A phenylalanine on a helix, surrounded by polar and acidic side chains, marked this site on the integrase SAM-like N-terminal domain-containing protein, a bacterial target addressed here with a 93-residue minibinder. All structures were modeled, so every effect on binding is a prediction rather than a measurement.

Target: MNEQKQLSEVIDLWKIDKKQYVKKSSFSAYTLLIENHLLPNFGNKIAIEEADVQNFVFQKLETGLSHKTIKDILIVLKMILKFGAKNKWLQYTPFDIQFPTEREKHTIEVLTKSDQKK

Starting binder: NKEKEKKIIKKMLELADELIDEIAKQANMSKKEREELKEKMKEIVKKSKNPKHLFNFYTYVIIRAAQKKHGVNVTSLYNEFYKRIRKLIKKLQ

Backbone model:
Amino acid sequence: MNEQKQLSEVIDLWKIDKKQYVKKSSFSAYTLLIENHLLPNFGNKIAIEEADVQNFVFQKLETGLSHKTIKDILIVLKMILKFGAKNKWLQYTPFDIQFPTEREKHTIEVLTKSDQKK
Amino acid sequence: NKEKEKKIIKKMLELADELIDEIAKQANMSKKEREELKEKMKEIVKKSKNPKHLFNFYTYVIIRAAQKKHGVNVTSLYNEFYKRIRKLIKKLQ
């Protein structure tokens, strides 16, 4: 039974392991997503819950990130969490993450404008 | 089971009303603003045929409104209510 670790510690171990099996360009892309998005939002967490990930997705949509970019971030996060769970350093429950439809996104924009005006 | 789904949606709306009230308390929202937000949520629910779309849209709207207008940090409230909603949805499965 292994001692629990923060996500940042699992990421360090995951990088050492993953670097051996992927192209240099793929590893660089993973590292960029980790440093820009995963470490700032989740690095000090020992448990990452679906609600946290869903809120993260909405926050990134607000910054203008594409669905593709956010889904790529989630793919990397899932690889790290599965690695951590396999080694018993953290617990992982698969996520069911929703992306808003274009109608939902438009409605949110309308509601936001109303709040800005008064 | 359509009756179970209908009951879960009703309970999700009740939890949504509770979340709106808690945010309004923290943000000193007027009674009018709170009631308007609740009415907008009901309208969206009538148009939604997917409970996940309702939750997704509701939590996004409330978080954005609270963050922008009042600077309220709703992350802990969102996580608490999200867990309660997920427990209800799991009972359907």

At the start, binder helix 3 lay across that phenylalanine, F58, and reached target E62, E104 and I108. Helix 4 covered the target's E50 to N55 stretch, and helix 2 met target L111.

The first variant combined I44->V in helix 2 with I63->L in helix 3, and modeled binding moved downward. Binder I44 had grazed target T107 and L111, and I63 had grazed target N55. The variant could not be placed reliably, which such light contacts did not explain.

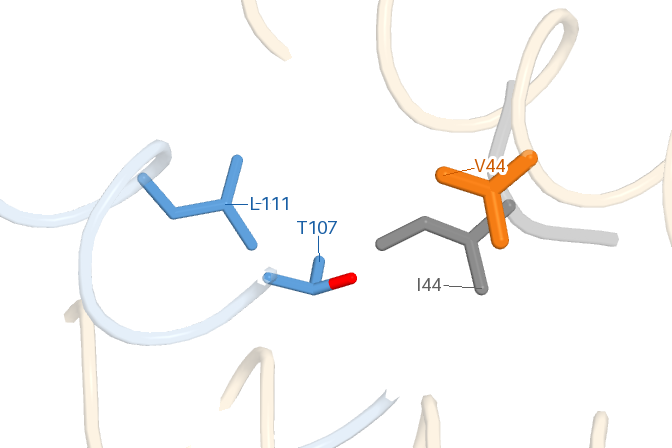
I44->V near target T107 and L111, with the old side chain gray, the new one orange and target residues blue. Dashes in these pictures mark polar contacts in a single prediction; only those that persist from model to model count as bonds in the text.

With I63->N alone, predicted affinity fell. The light touch on target N55 gave way to an uncertain pose. Since both replacements at 63 appeared in weaker designs, isoleucine may have supported the binder's own packing.

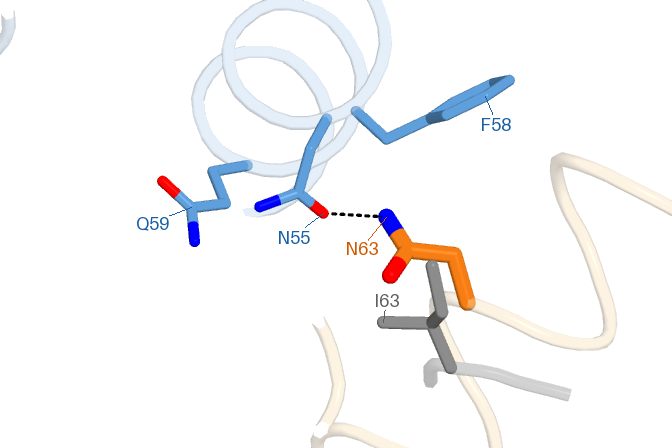
I63->N near target N55, F58 and Q59.

N56->D with F57->Y, both in helix 3, was flagged as probably neutral for affinity and was not kept. In a shifted pose, position 56 loosened against target F58 and Q98. The ring at 57 exchanged target E104 and T107 for F58, P100 and K105, retaining I108.

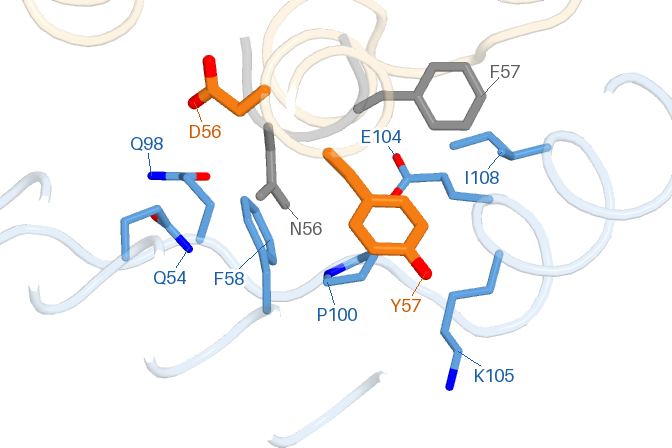
F57->Y and N56->D among target Q54, F58, Q98, P100, E104, K105 and I108.

When F57->Y was paired with N79->A in helix 4, the modeled interaction was reinforced, giving a new running best. Y57 again packed against target F58, P100, K105 and I108 as the pose shifted. A79 still brushed target A51 but no longer D52. The contrast with the previous variant suggested that N56->D had offset a benefit, or that N79->A supplied one.

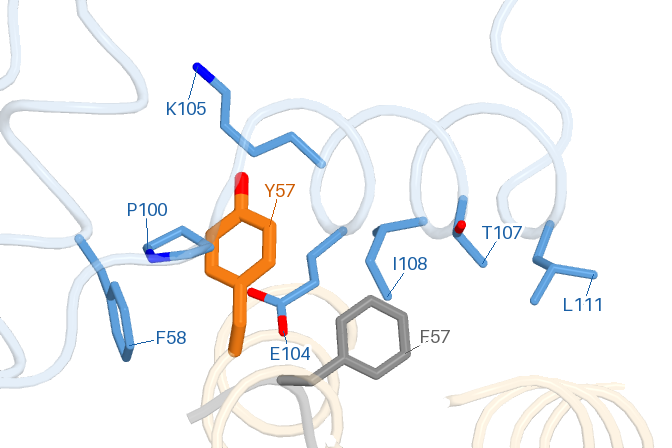
F57->Y among target F58, P100, E104, K105, T107, I108 and L111.

For Y57->F with R64->N, the predicted result was a loss. No dependable pose emerged. The helix 3 pair removed the tyrosine hydroxyl and the charge that had formed a salt bridge with target E62. Phenylalanine had docked in the starting design, making R64->N the likelier cause, though this was not isolated.

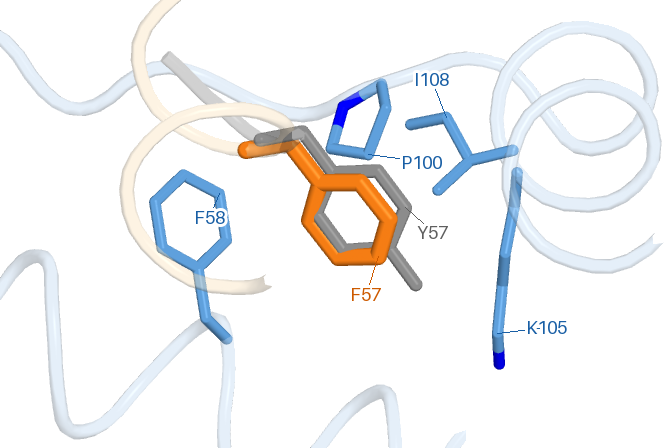
Y57->F near target F58, P100, K105 and I108.

After I44->L and R64->E, computed binding moved downward. L44 kept target I108 and L111 and added T107, but E64 made no lasting contact. Target E62 lost its salt bridge and switched its hydrogen bond from binder Y60 to Y57. Placing an acid near that glutamate was plausibly unfavorable.

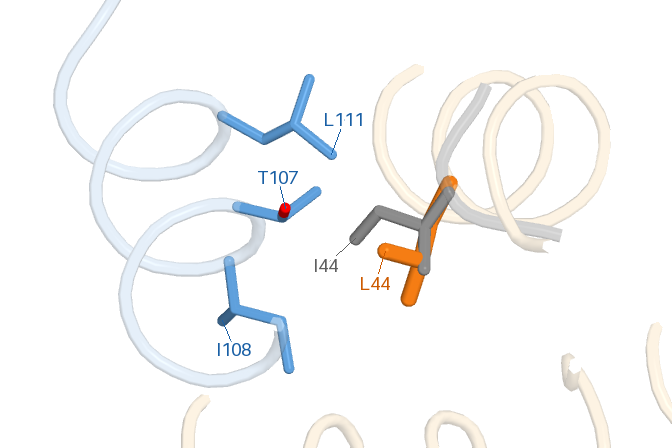
I44->L near target T107, I108 and L111.

With Y78->F in helix 4, predicted affinity rose, and the variant became the running best. The ring kept target N55 and F58 and added Q54, while binder H53 gained a hydrogen bond to the backbone of target F99. The tyrosine hydroxyl had shown no hydrogen bond to the target, so removing it may have allowed a closer fit.

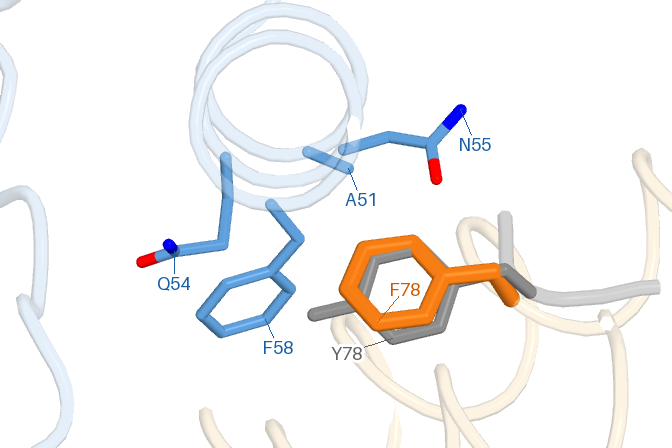
Y78->F near target A51, Q54, N55 and F58.

The combination of K40->S, L54->W, Y58->M and Y82->S was flagged for a large predicted loss, with no reliable pose. In the running best, K40 had paired with target D115, L54 and the binder's Y58 had packed on target I108, and Y82 had hydrogen-bonded to target E50 while covering A51 and Q54. All three contacting helices changed, so no single cause could be assigned.

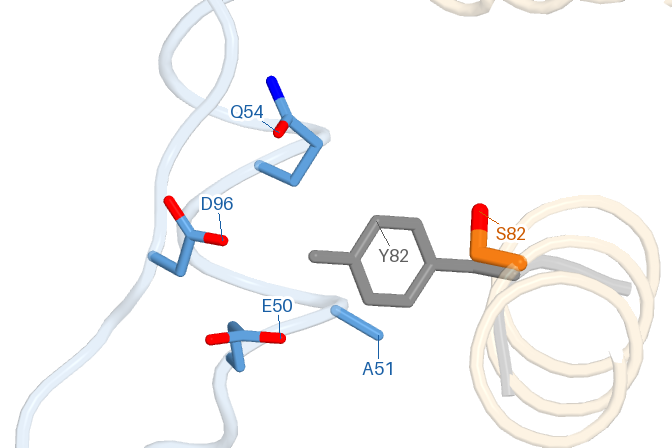
Y82->S near target E50, A51, Q54 and D96, with the variant laid onto the earlier pose.

H53->K and Y60->F, both in helix 3, reinforced the modeled interaction and were carried forward. K53 gave up histidine's packing and its bond to target F99, but formed a salt bridge with target E104 and a backbone hydrogen bond to Q98. F60 stayed on target F58 and Q59 and packed against E62 instead of hydrogen-bonding to it. The new charge pair may have helped, but the mutations were not separated.

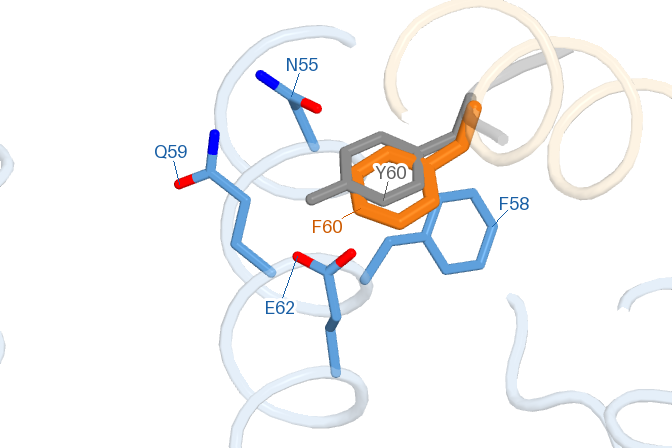
Y60->F near target N55, F58, Q59 and E62.

The prediction for I44->V, L54->A, F60->W and F78->Q together was a large loss. The binder had no convincing placement. Side chains that had packed on target I108 and L111 (I44) and on P100, E104 and I108 (L54) were shortened. Of the rings flanking target F58, one was enlarged and the other made polar. Reduced hydrophobic packing was a plausible cause.

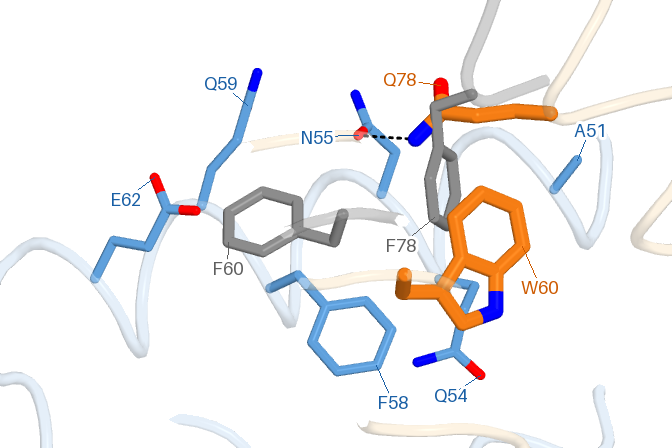
F60->W and F78->Q near target A51, Q54, N55, F58, Q59 and E62.

After L54->Y, F60->W, V61->T and R86->K, modeled binding moved upward, and this variant became the running best. W60 retained target F58, Q59 and E62 and added a hydrogen bond to N55, which an indole can donate and a phenyl ring cannot. Y54 kept target P100 and E104, T61 kept only I108, and K86 preserved the salt bridge to E50. Binder I44 also gained target T107 and V110. Credit belonged to the set, although tryptophan at 60 was evidently tolerated.

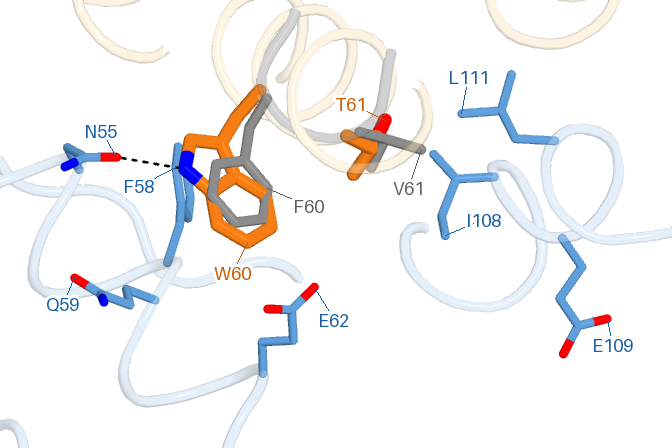
F60->W and V61->T near target N55, F58, Q59, E62, I108, E109 and L111.

With N56->P, predicted affinity fell. N56 had only skimmed target F58, whereas the proline packed on target I108 in a different pose. Proline lacks the backbone hydrogen that a helix relies on, so it probably distorted helix 3.

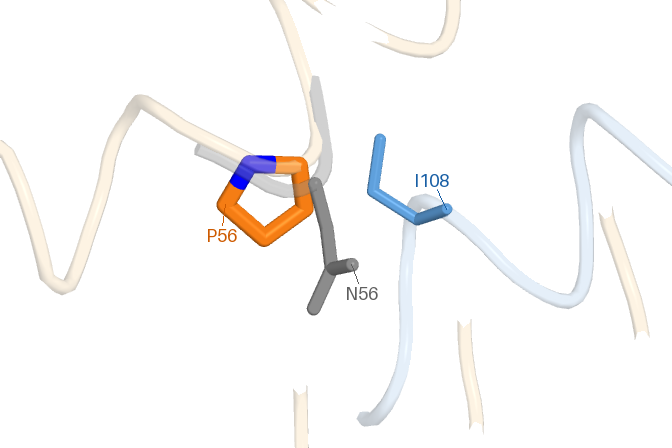
N56->P near target I108, with the old binder laid onto the new pose.

N50->R, in a binder loop, was flagged as making no expected difference and was not kept. Neither side chain held a lasting target contact, so the added charge apparently found no partner.

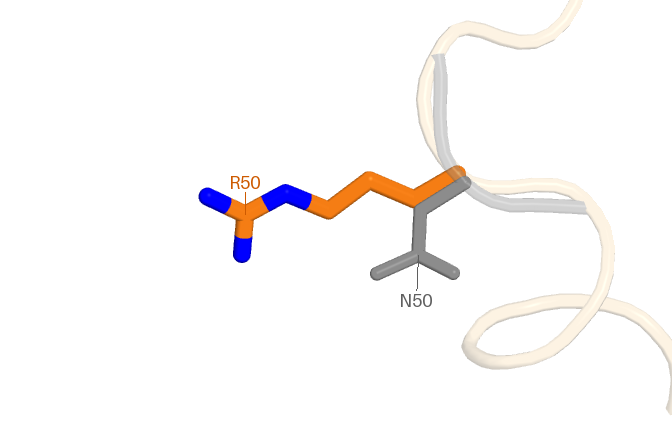
N50->R, with no target residue close enough to draw.

Under N56->P plus W60->F, the modeled interaction was severely undermined. The pose changed, and P56 had no steady contact. Position 60 left target N55, F58, Q59 and E62 and merely brushed L111. The drop exceeded that for proline alone, consistent with W60 having helped to anchor the helix.

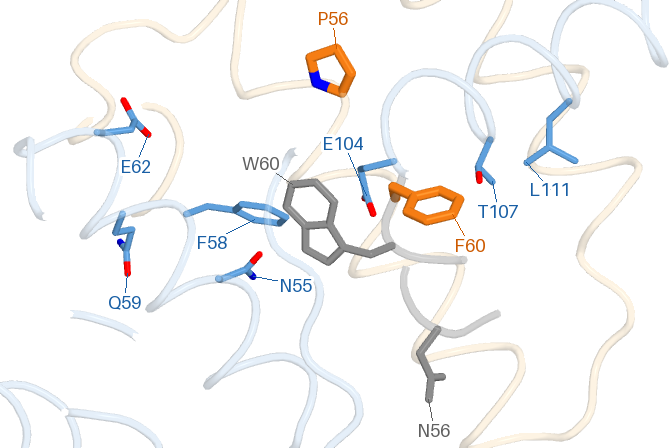
W60->F and N56->P with target N55, F58, Q59, E62, E104, T107 and L111.

The computed outcome for L15->I with N56->P was a large loss. P56 again met target I108 in an altered pose. Position 15, in helix 1, had no steady target contact before or after, so the contacts did not explain why this fared worse than proline alone.

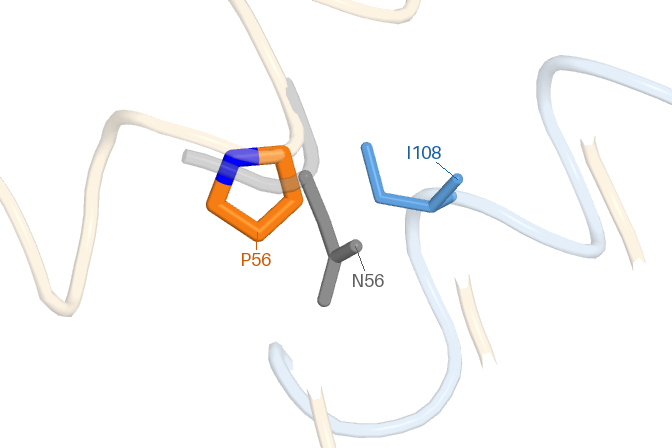
N56->P near target I108, with the old binder laid onto the new pose.

After Y54->F and Y82->H, predicted binding moved sharply downward. F54 kept target P100 and E104 and added Q98. The smaller H82 still hydrogen-bonded to target E50 but no longer packed against it. Elsewhere, binder I44 lost target T107 and V110, and I62 lost L111. Small local changes thus appeared to loosen the far end of the interface.

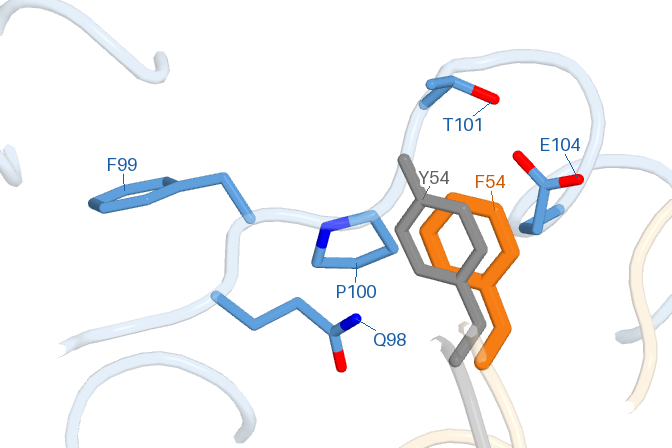
Y54->F near target Q98, F99, P100, T101 and E104.

With S48->T, Y54->S, W60->F and I62->A, predicted affinity fell steeply. T48, in a loop, remained marginal. S54 lost the ring's packing on target P100 and E104, F60 lost the hydrogen bond to target N55, and A62 no longer reached target L111. Binder K40 and I44 also shed contacts. Smaller side chains probably left the surface underfilled.

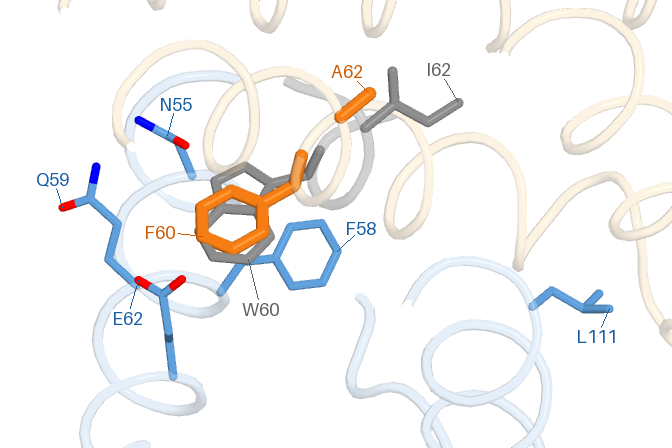
W60->F and I62->A near target N55, F58, Q59, E62 and L111.

T61->L with R64->S was flagged for a large expected drop. L61 still packed on target I108, while S64 replaced the salt bridge and packing at target E62 with a hydrogen bond. Binder K40 lost target L111, and I44 lost T107 and V110. The missing charge fitted the earlier results at 64, although the bulkier leucine may have contributed.

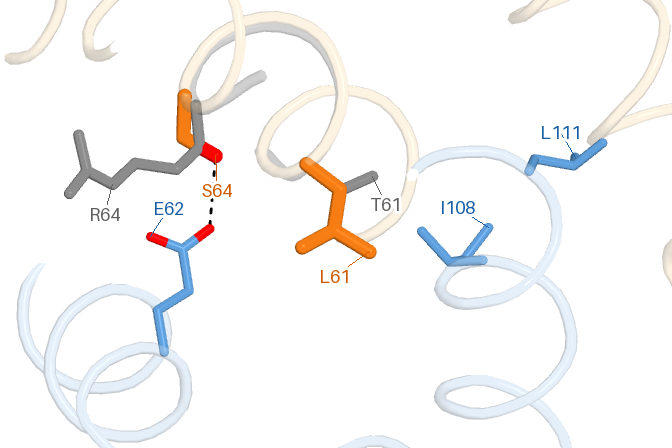
T61->L and R64->S near target E62, I108 and L111.

The best design overall carried H53->K, L54->Y, F57->Y, Y60->W, V61->T, Y78->F, N79->A and R86->K. It was predicted to bind far better than the start, with a confidently modeled interface.

Final binder: NKEKEKKIIKKMLELADELIDEIAKQANMSKKEREELKEKMKEIVKKSKNPKKYFNYYTWTIIRAAQKKHGVNVTSLFAEFYKRIKKLIKKLQ

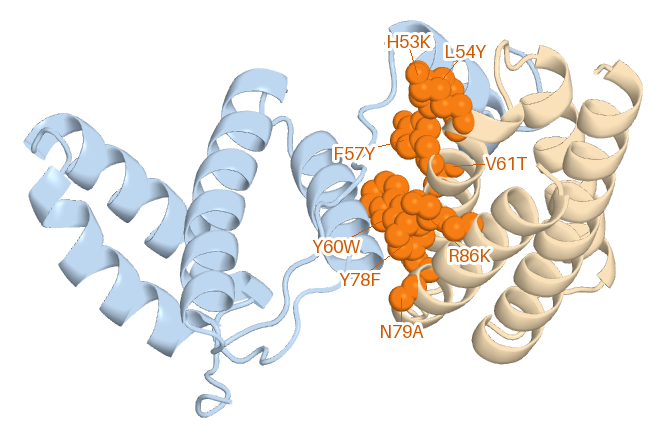
The final complex, with the target pale blue, the binder pale orange and side chains that differ from the start as orange spheres.

The predictions favored aromatic rings around target F58: tyrosine at binder position 57, tryptophan at 60, which also bonded to target N55, and phenylalanine at 78, the only gain traced to a single mutation. Tyrosines at binder 54 and 58 covered target E104 and, between them, P100, T107 and I108, while binder Y82 packed on and bonded to target E50. Isoleucines at binder 44 and 62 supplied hydrophobic packing around target L111. Basic side chains suited the acidic rim, with binder R64 and K68 at target E62, K83 at E49, K86 at E50 and K40 at D115.

The predictions disfavored proline at binder 56 and asparagine at 63. Variants that removed the positive charge at 64, or shrank the side chains at 44, 54, 62 or 82, also fared worse, although those mutations were always accompanied by others.